Scientist: A tyrosine flanked by charged residues stands out near the C-terminal end of this site. The target is subunit F of a V-type ATP synthase from a Thermoprotei archaeon: MLVDMLASLAGKFKNKLYSIMAGGILKVVFIGDKDTVTAFRLIGIEGIVVNSPSEMESRLSEVIRERKDVGLILLSDYYATDLMERINELRLKFAIPAITIVPSRRSRGEFKVDYKEVIKSALGLKV

The starting binder is a 90-residue helical miniprotein: DDESEEVIELLEEFIEEEEDSGNERAREILERLKENYKAKREVMEELDELGEEFGVEDREEFEVVKEAMQALFRAGFHYLANQLKREREQ

Predicted structure:
């Protein structure tokens, strides 16, 4: 009952997000630590477990090269902070897929989004 | 709740500015940022209400779903913000 309820809710809310993102996203894949992969799999998001920054880089490059159905890649901040230079290189080279870093379950409470700062940065108002 | 209203007000302010400057593409992306933010609030409120209704707000499975949904909407917000940045840099 709880699992069935959660699956139904996840499906509803995931479809809402895809509609908002303009339907230009084909699939979403998460790459990261096991605990966070488990969380994303529970809501129906494909997950790839990695155990090191170098493994994350390898799997990230593989998805970009081989998975043309993927429009958005999510990376656990647990490993991605060691790869920022490489991630930025990929962002400049490839408009699709988009690459976004998300808080992991292991960094809970340390990773907080300041939405006003994100908006200002996107508009070039941040020094 | 005050912080969420500040975010929406900021987006509405910039939507008006892009309308005044005629940048329709940027305005559309800003509208989607506002929609994403409002949808996140609505989804989190619905999850909280269901957790209370079914008495499961302390269950690990429920907390995991809430965390994953919040992270997913954050990712959508960052995706749209990056699109806005690219549009503005042209």
């Amino acid at each position: 009952m709880l699992v069935d309820m959660l699956a139904s809710l996840a499906g509803k809310f995931k479809n809402k997000l895809y509609s908002i993102m303009a339907g230009g996203i084909l699939k979403v894949v998460f790459i990261g630590d096991k605990d966070t992969v488990t969380a994303f799999r529970l809501i129906g998001i494909e997950g790839i477990v990695v155990n090191s920054p170098s493994e994350m880089e390898s799997r990230l490059s593989e998805v970009i090269r081989e998975r043309k159905d993927v429009g958005l890649i999510l990376l656990s901040d647990y490993y991605a902070t060691d790869l920022m230079e490489r991630i930025n290189e990929l962002r400049l080279k490839f408009a699709i897929p988009a690459i976004t870093i998300v808080p992991s379950r292991r960094s809970r409470g340390e990773f907080k989004v300041d939405y006003k700062e994100v908006i200002k940065s996107a508009l070039g108002l941040k020094v | 709740d005050d912080e969420s209203e500040e975010v929406i007000e900021l987006l509405e302010e910039f939507i008006e500015e892009e309308e005044d400057s005629g940048n329709e593409r940027a305005r559309e992306i800003l509208e989607r940022l506002k929609e994403n933010y409002k949808a996140k609030r609505e989804v989190m409120e619905e999850l909280d209400e269901l957790g209370e209704e079914f008495g499961v707000e302390d269950r690990e499975e429920f907390e995991v779903v809430k965390e994953a949904m919040q992270a997913l909407f954050r990712a959508g917000f960052h995706y749209l913000a990056n699109q806005l940045k690219r549009e503005r840099e042209q």

Colleague: That is the target's Tyr115. These structures and binding effects all come from models, and experiments might disagree. Substituted residues always belong to the binder, and the residues they touch belong to the target.

Scientist: The first mutant has leucine in place of Asn36, glutamine in place of Arg74 and phenylalanine in place of Tyr79. Asn36 grazes Leu17 and Ile20, Arg74 meets Val113, and Tyr79 rests on Met21 and Ala98.

Colleague: The set is predicted to be tolerated, and the parent sequence stays. Leu36 sits closer and Gln74 hydrogen-bonds to the Phe111 backbone, but polar contacts lost elsewhere may offset this.

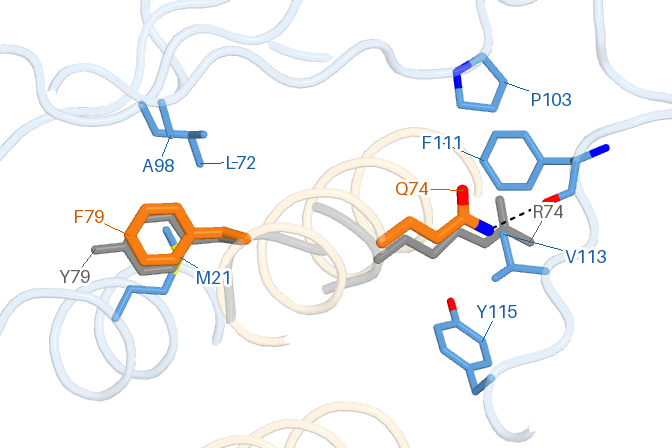
Glutamine in place of Arg74 and phenylalanine in place of Tyr79 near target Phe111, Val113 and Met21, with old side chains gray, new ones orange and target residues blue. Only one of the repeated predictions is pictured each time, with dashes for its possible hydrogen bonds; the text counts only contacts that most of the models share.

Scientist: What about phenylalanine in place of Leu10, which lies against Lys116, and tyrosine in place of Ala81, which skims Val118 and Ala122?

Colleague: The pair is predicted to be damaging. No reliable pose emerges, so crowding by the rings is only a guess.

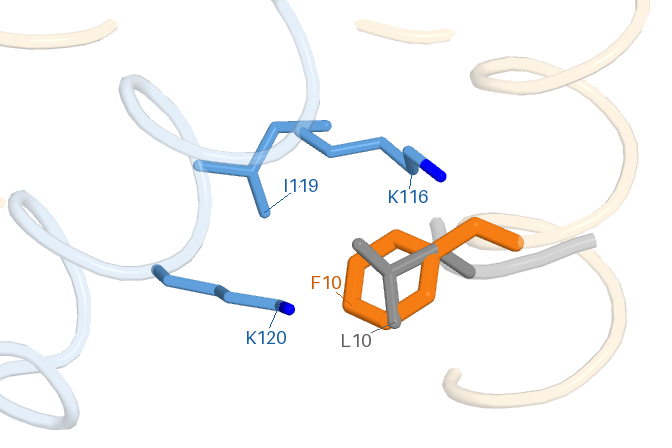
Phenylalanine in place of Leu10, overlaid on the earlier pose beside target Lys116, Ile119 and Lys120.

Scientist: Take aspartate in place of Glu46 and isoleucine in place of Arg88. Glu46 salt-bridges Lys12 and touches Phe13, while Arg88 hydrogen-bonds to the Leu123 backbone.

Colleague: These are predicted to be harmless, though neither is kept. Both polar links vanish while Ile88 still touches Leu123, suggesting they are dispensable.

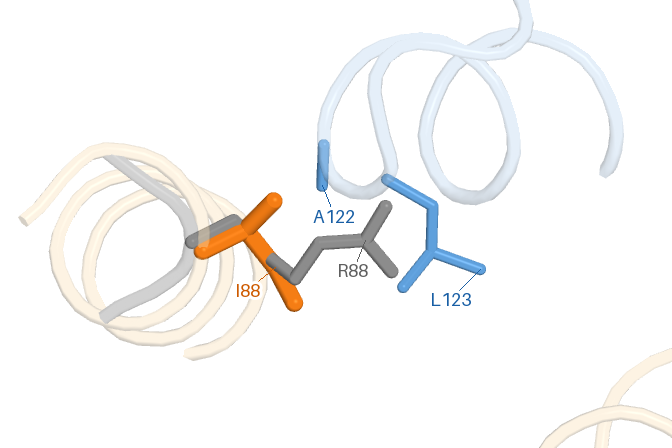
Isoleucine in place of Arg88, near target Ala122 and Leu123.

Scientist: And lysine in place of Val7, which touches Tyr115, with arginine in place of Glu42, which salt-bridges Lys16?

Colleague: The modelled interaction gets weaker. The pose is uncertain, but both add positive charge near target lysines, which could repel them.

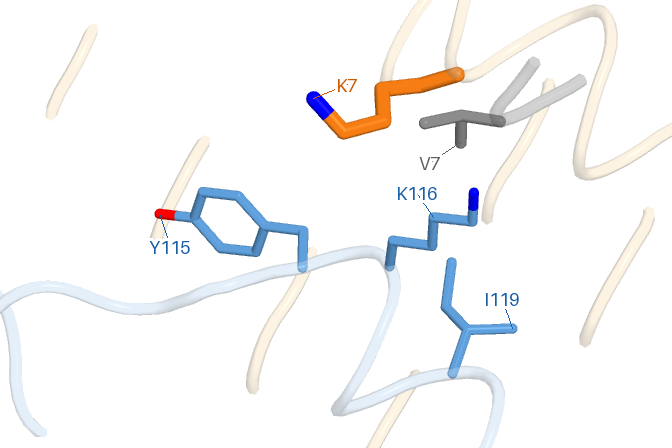
Lysine in place of Val7, near target Tyr115, Lys116 and Ile119.

Scientist: Consider methionine in place of Val64, which contacts Ala39 and Leu42 from the binder's third helix.

Colleague: That is predicted to be advantageous, and it enters the parent sequence. Met64 also reaches Thr38 and Arg105, so its flexible length probably covers surface that valine cannot.

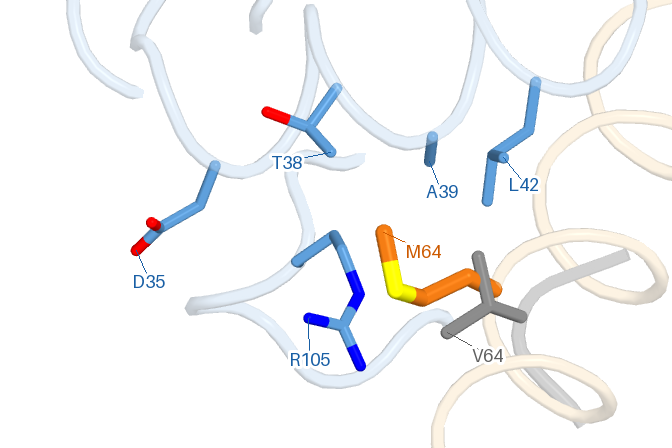
Methionine in place of Val64, among target Thr38, Ala39, Leu42 and Arg105.

Scientist: How about leucine in place of Phe14 and lysine in place of Arg32? Phe14 covers Ile119, Leu123 and Leu125, while Arg32 touches Ala22 and hydrogen-bonds to the Ile20 backbone.

Colleague: Together they are predicted to be harmful. Leu14 retains only Leu123, and Lys32 loses the hydrogen bond and Ala22. Either loss could matter.

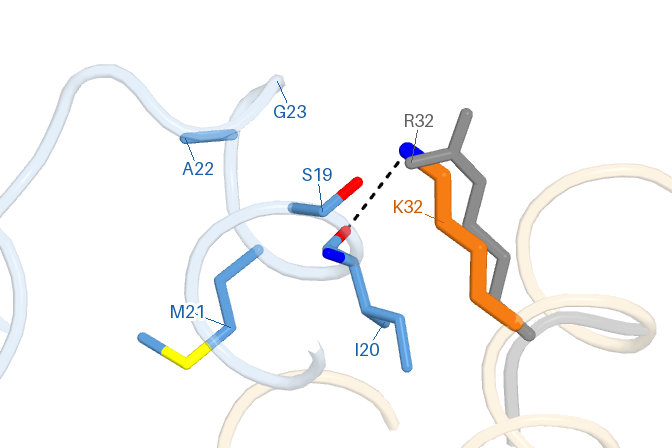
Lysine in place of Arg32, beside target Ile20 and Ala22.

Scientist: Now tyrosine in place of Phe54, proline in place of Glu60 and isoleucine in place of Met64. Phe54 touches Leu2, Glu60 salt-bridges Arg105, and Met64 spans Thr38 to Arg105.

Colleague: The modelled interaction gets weaker. Tyr54 shifts to Met5, Pro60 gives up the bridge and Ile64 misses Thr38. Proline may also strain the helix.

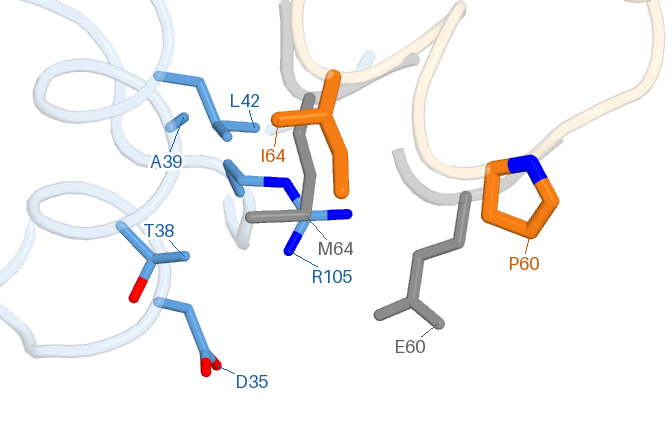
Isoleucine in place of Met64 and proline in place of Glu60, near target Thr38 and Arg105.

Scientist: Suppose we have tryptophan in place of Phe14, aspartate in place of Glu61 and tyrosine in place of Ala81. Phe14 covers its patch around Leu123, Glu61 touches Val3, and Ala81 skims Val118.

Colleague: That mutant is predicted to be damaging. Trp14 trades Leu125 for Ala122, and Asp61 leaves Val3. Tyr81 meets Val118 while the binder's Phe77 loses it, possibly through crowding.

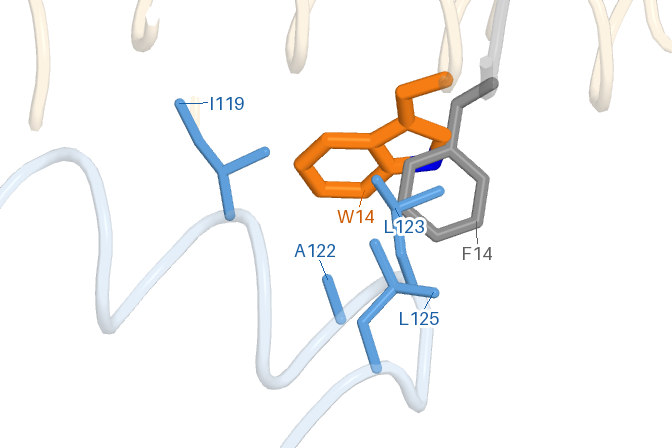
Tryptophan in place of Phe14, near target Ile119, Ala122, Leu123 and Leu125.

Scientist: What of glutamate in place of Arg32, alanine in place of Leu47 and phenylalanine in place of Gln83? Arg32 holds the Ile20 backbone, Leu47 brushes Leu6 and Leu9, and Gln83 has no lasting contact.

Colleague: The combination is predicted to be harmful. Glu32 cannot donate that hydrogen bond, a possible cause. The other positions still contribute little contact.

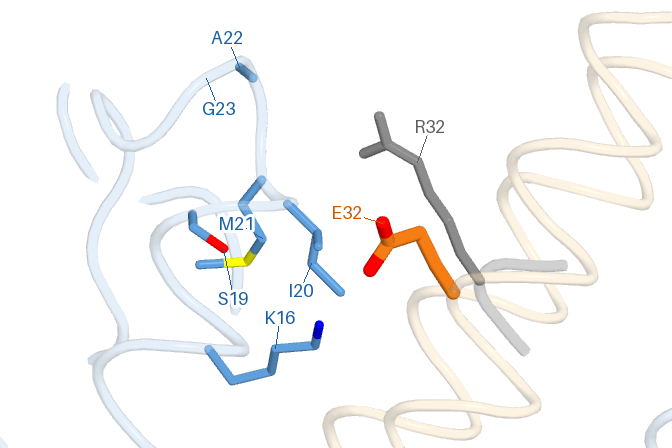
Glutamate in place of Arg32, near target Lys16, Ile20 and Ala22.

Scientist: Then isoleucine in place of Leu10, against Lys116, and tyrosine in place of Arg88, against Leu123?

Colleague: The modelled interaction is essentially unchanged, and so is the parent sequence. Both keep their neighbors, and the Leu123 hydrogen bond again seems expendable.

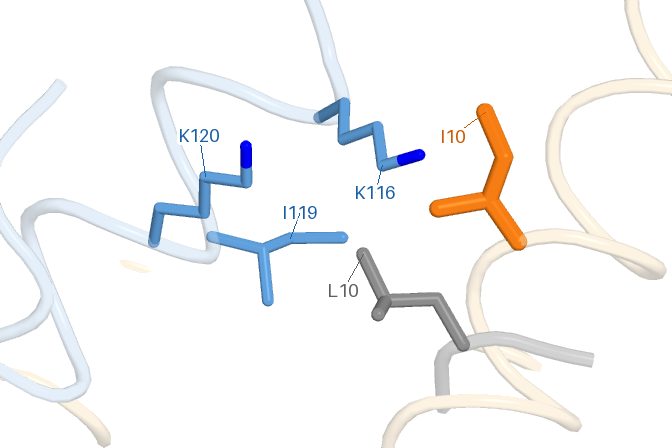
Isoleucine in place of Leu10, beside target Lys116, Ile119 and Lys120.

Scientist: Next is valine in place of Gly76, which hardly reaches Leu17 and Met21, with arginine in place of Lys85, which touches Ala122.

Colleague: This pair is predicted to be helpful, and both are carried forward. Val76 settles against Met21, plausibly filling a hydrophobic gap, while Arg85 keeps Ala122. Their effects cannot be separated.

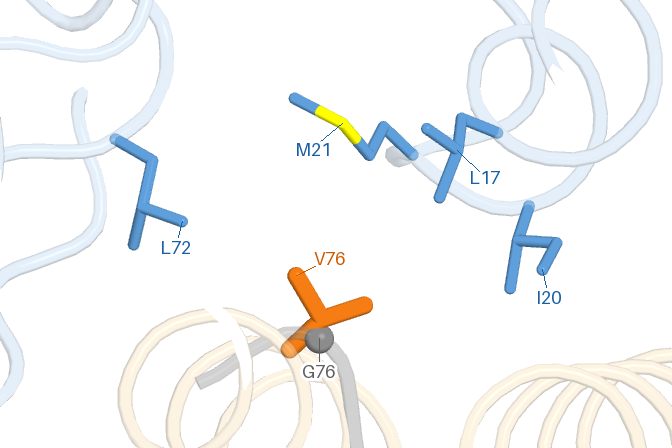
Valine in place of Gly76, near target Leu17, Ile20 and Met21.

Scientist: And phenylalanine in place of Leu50, which meets Met5, Ser8 and Leu9, with histidine in place of Phe73, which meets Leu17?

Colleague: The modelled interaction gets stronger, so both join the parent sequence. Phe50 covers Leu2, Met5 and Leu6, and His73 hydrogen-bonds to Tyr115. Nonpolar burial, the polar pairing or both could explain it.

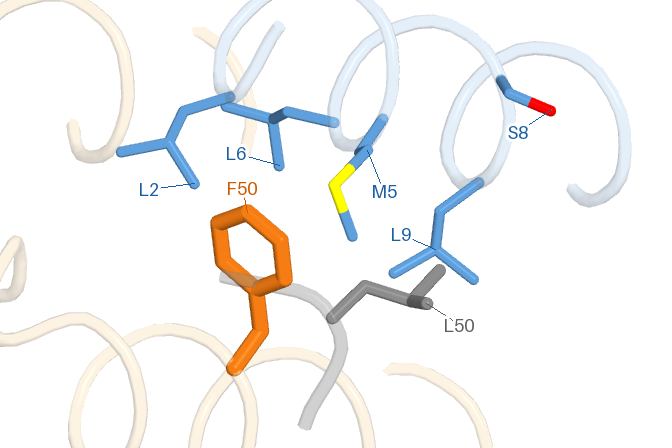
Phenylalanine in place of Leu50, against target Leu2, Met5 and Leu6.

Scientist: What about threonine in place of Val7, arginine in place of Lys66 and phenylalanine in place of Tyr79? Val7 touches Tyr115, Lys66 has no regular partner, and Tyr79 rests on Met21 and Ala98.

Colleague: They are predicted to be tolerated, but are not retained. Thr7 loosens on Tyr115, Arg66 stays unengaged and Phe79 adds Ile96, so small effects may cancel.

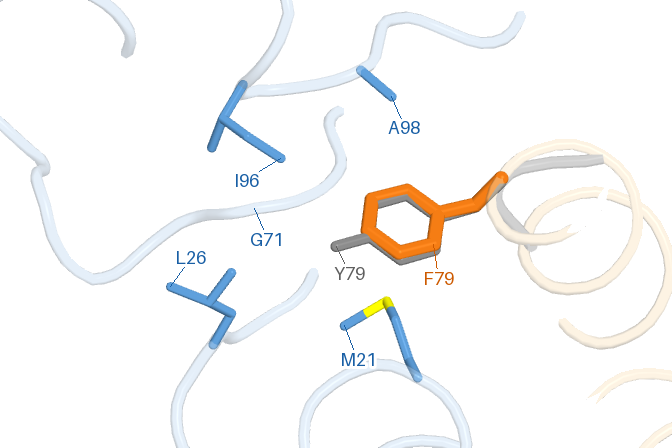
Phenylalanine in place of Tyr79, among target Met21, Ile96 and Ala98.

Scientist: Take phenylalanine in place of Leu72, which nestles among Lys14, Leu17, Val28, Ile43 and Ile45.

Colleague: That substitution is predicted to be damaging. The ring gains Tyr18 but loses Ile43, and the binder's Ala71 leaves Phe40. The pocket probably fits leucine's shape better.

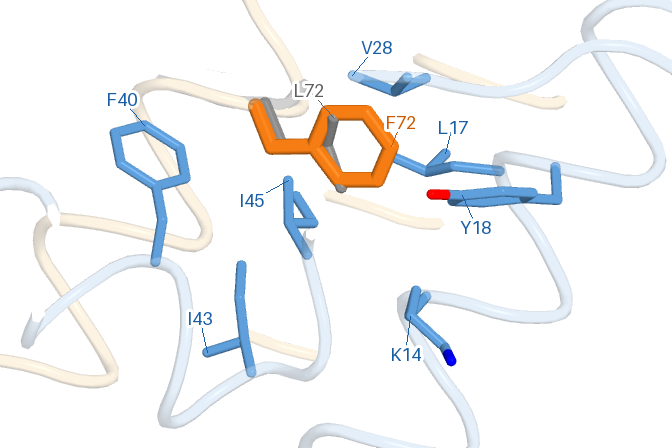
Phenylalanine in place of Leu72, among target Leu17, Tyr18, Val28, Ile43 and Ile45.

Scientist: How about isoleucine in place of Leu47, leucine in place of Tyr79 and glutamate in place of Arg86? Leu47 touches Leu9, Tyr79 spans Met21 and Ala98, and Arg86 hydrogen-bonds to the Ala95 backbone.

Colleague: The modelled interaction gets weaker. Ile47 keeps Leu9, but Leu79 misses Ala98 and Glu86 disengages. Lost reach and the lost bond are both plausible causes.

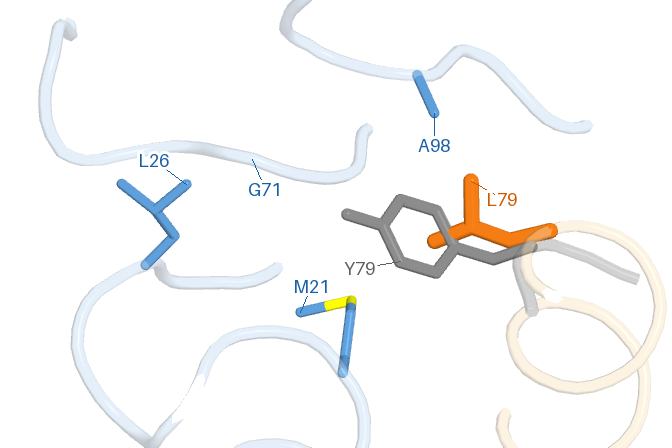
Leucine in place of Tyr79, near target Met21 and Ala98.

Scientist: And tyrosine in place of Val7, next to Tyr115?

Colleague: It is predicted to be harmful, although Tyr7 adds Lys116 and Ile119. The contacts do not explain this, but the ring may be too bulky.

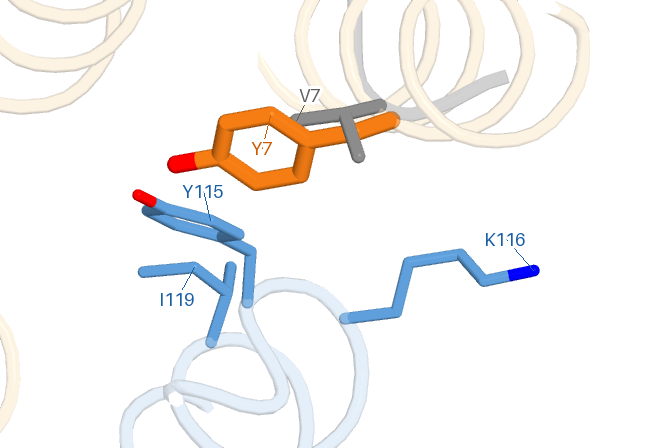
Tyrosine in place of Val7, beside target Tyr115, Lys116 and Ile119.

Scientist: Consider alanine in place of Val43, isoleucine in place of Glu61 and phenylalanine in place of Tyr79. Val43 touches Leu9 and Phe13, Glu61 grazes Leu6, and Tyr79 still meets Met21 and Ala98.

Colleague: This mutant is predicted to be advantageous and becomes the parent sequence. Ala43 keeps only Phe13, Ile61 brushes Leu6 and Leu42, and Phe79 keeps its partners. Removing charge beside leucines might help, but the contacts leave the gain unexplained.

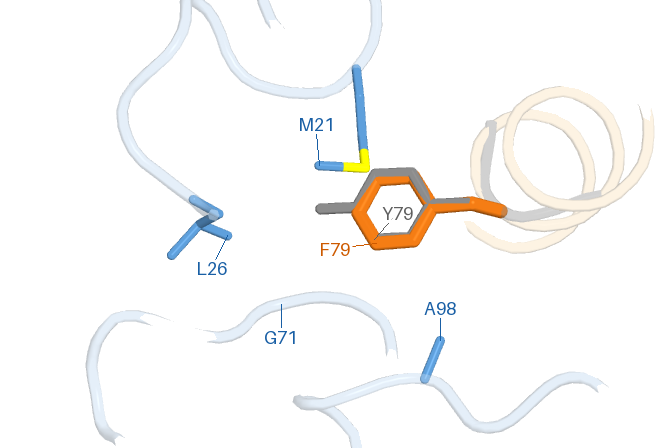
Phenylalanine in place of Tyr79, near target Met21, Leu26 and Ala98.

Scientist: Which design comes out best overall?

Colleague: That last one, with a confidently modelled interface and far better predicted binding than the start: DDESEEVIELLEEFIEEEEDSGNERAREILERLKENYKAKREAMEELDEFGEEFGVEDREIFEMVKEAMQALHRAVFHFLANQLRREREQ

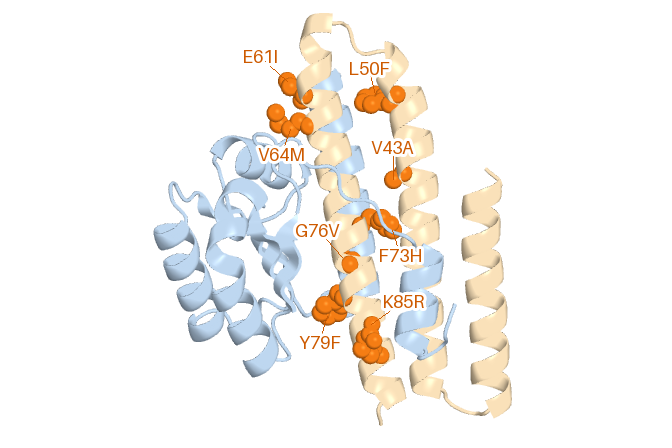
The final complex, with the target pale blue, the binder pale orange and side chains that differ from the start as orange spheres.

Scientist: So what does this target want?

Colleague: The predictions favor well-fitted hydrophobic side chains. Single substitutions give the clearest evidence: long, flexible methionine at binder position 64, leucine in the pocket at 72, and something small at 7. Evidence from combined substitutions supports phenylalanine at 14 and 50, valine at 76, an aromatic ring at 79, and histidine at 73 to pair with the target's Tyr115. Position 88 accepts varied side chains.

The predictions argue against aromatic rings at 7 and 72. Less certainly, they disfavor rings at 10 and 81, proline at 60, extra positive charge facing the target's Lys16 and Lys116, and glutamate in place of the binder's Arg32 or Arg86.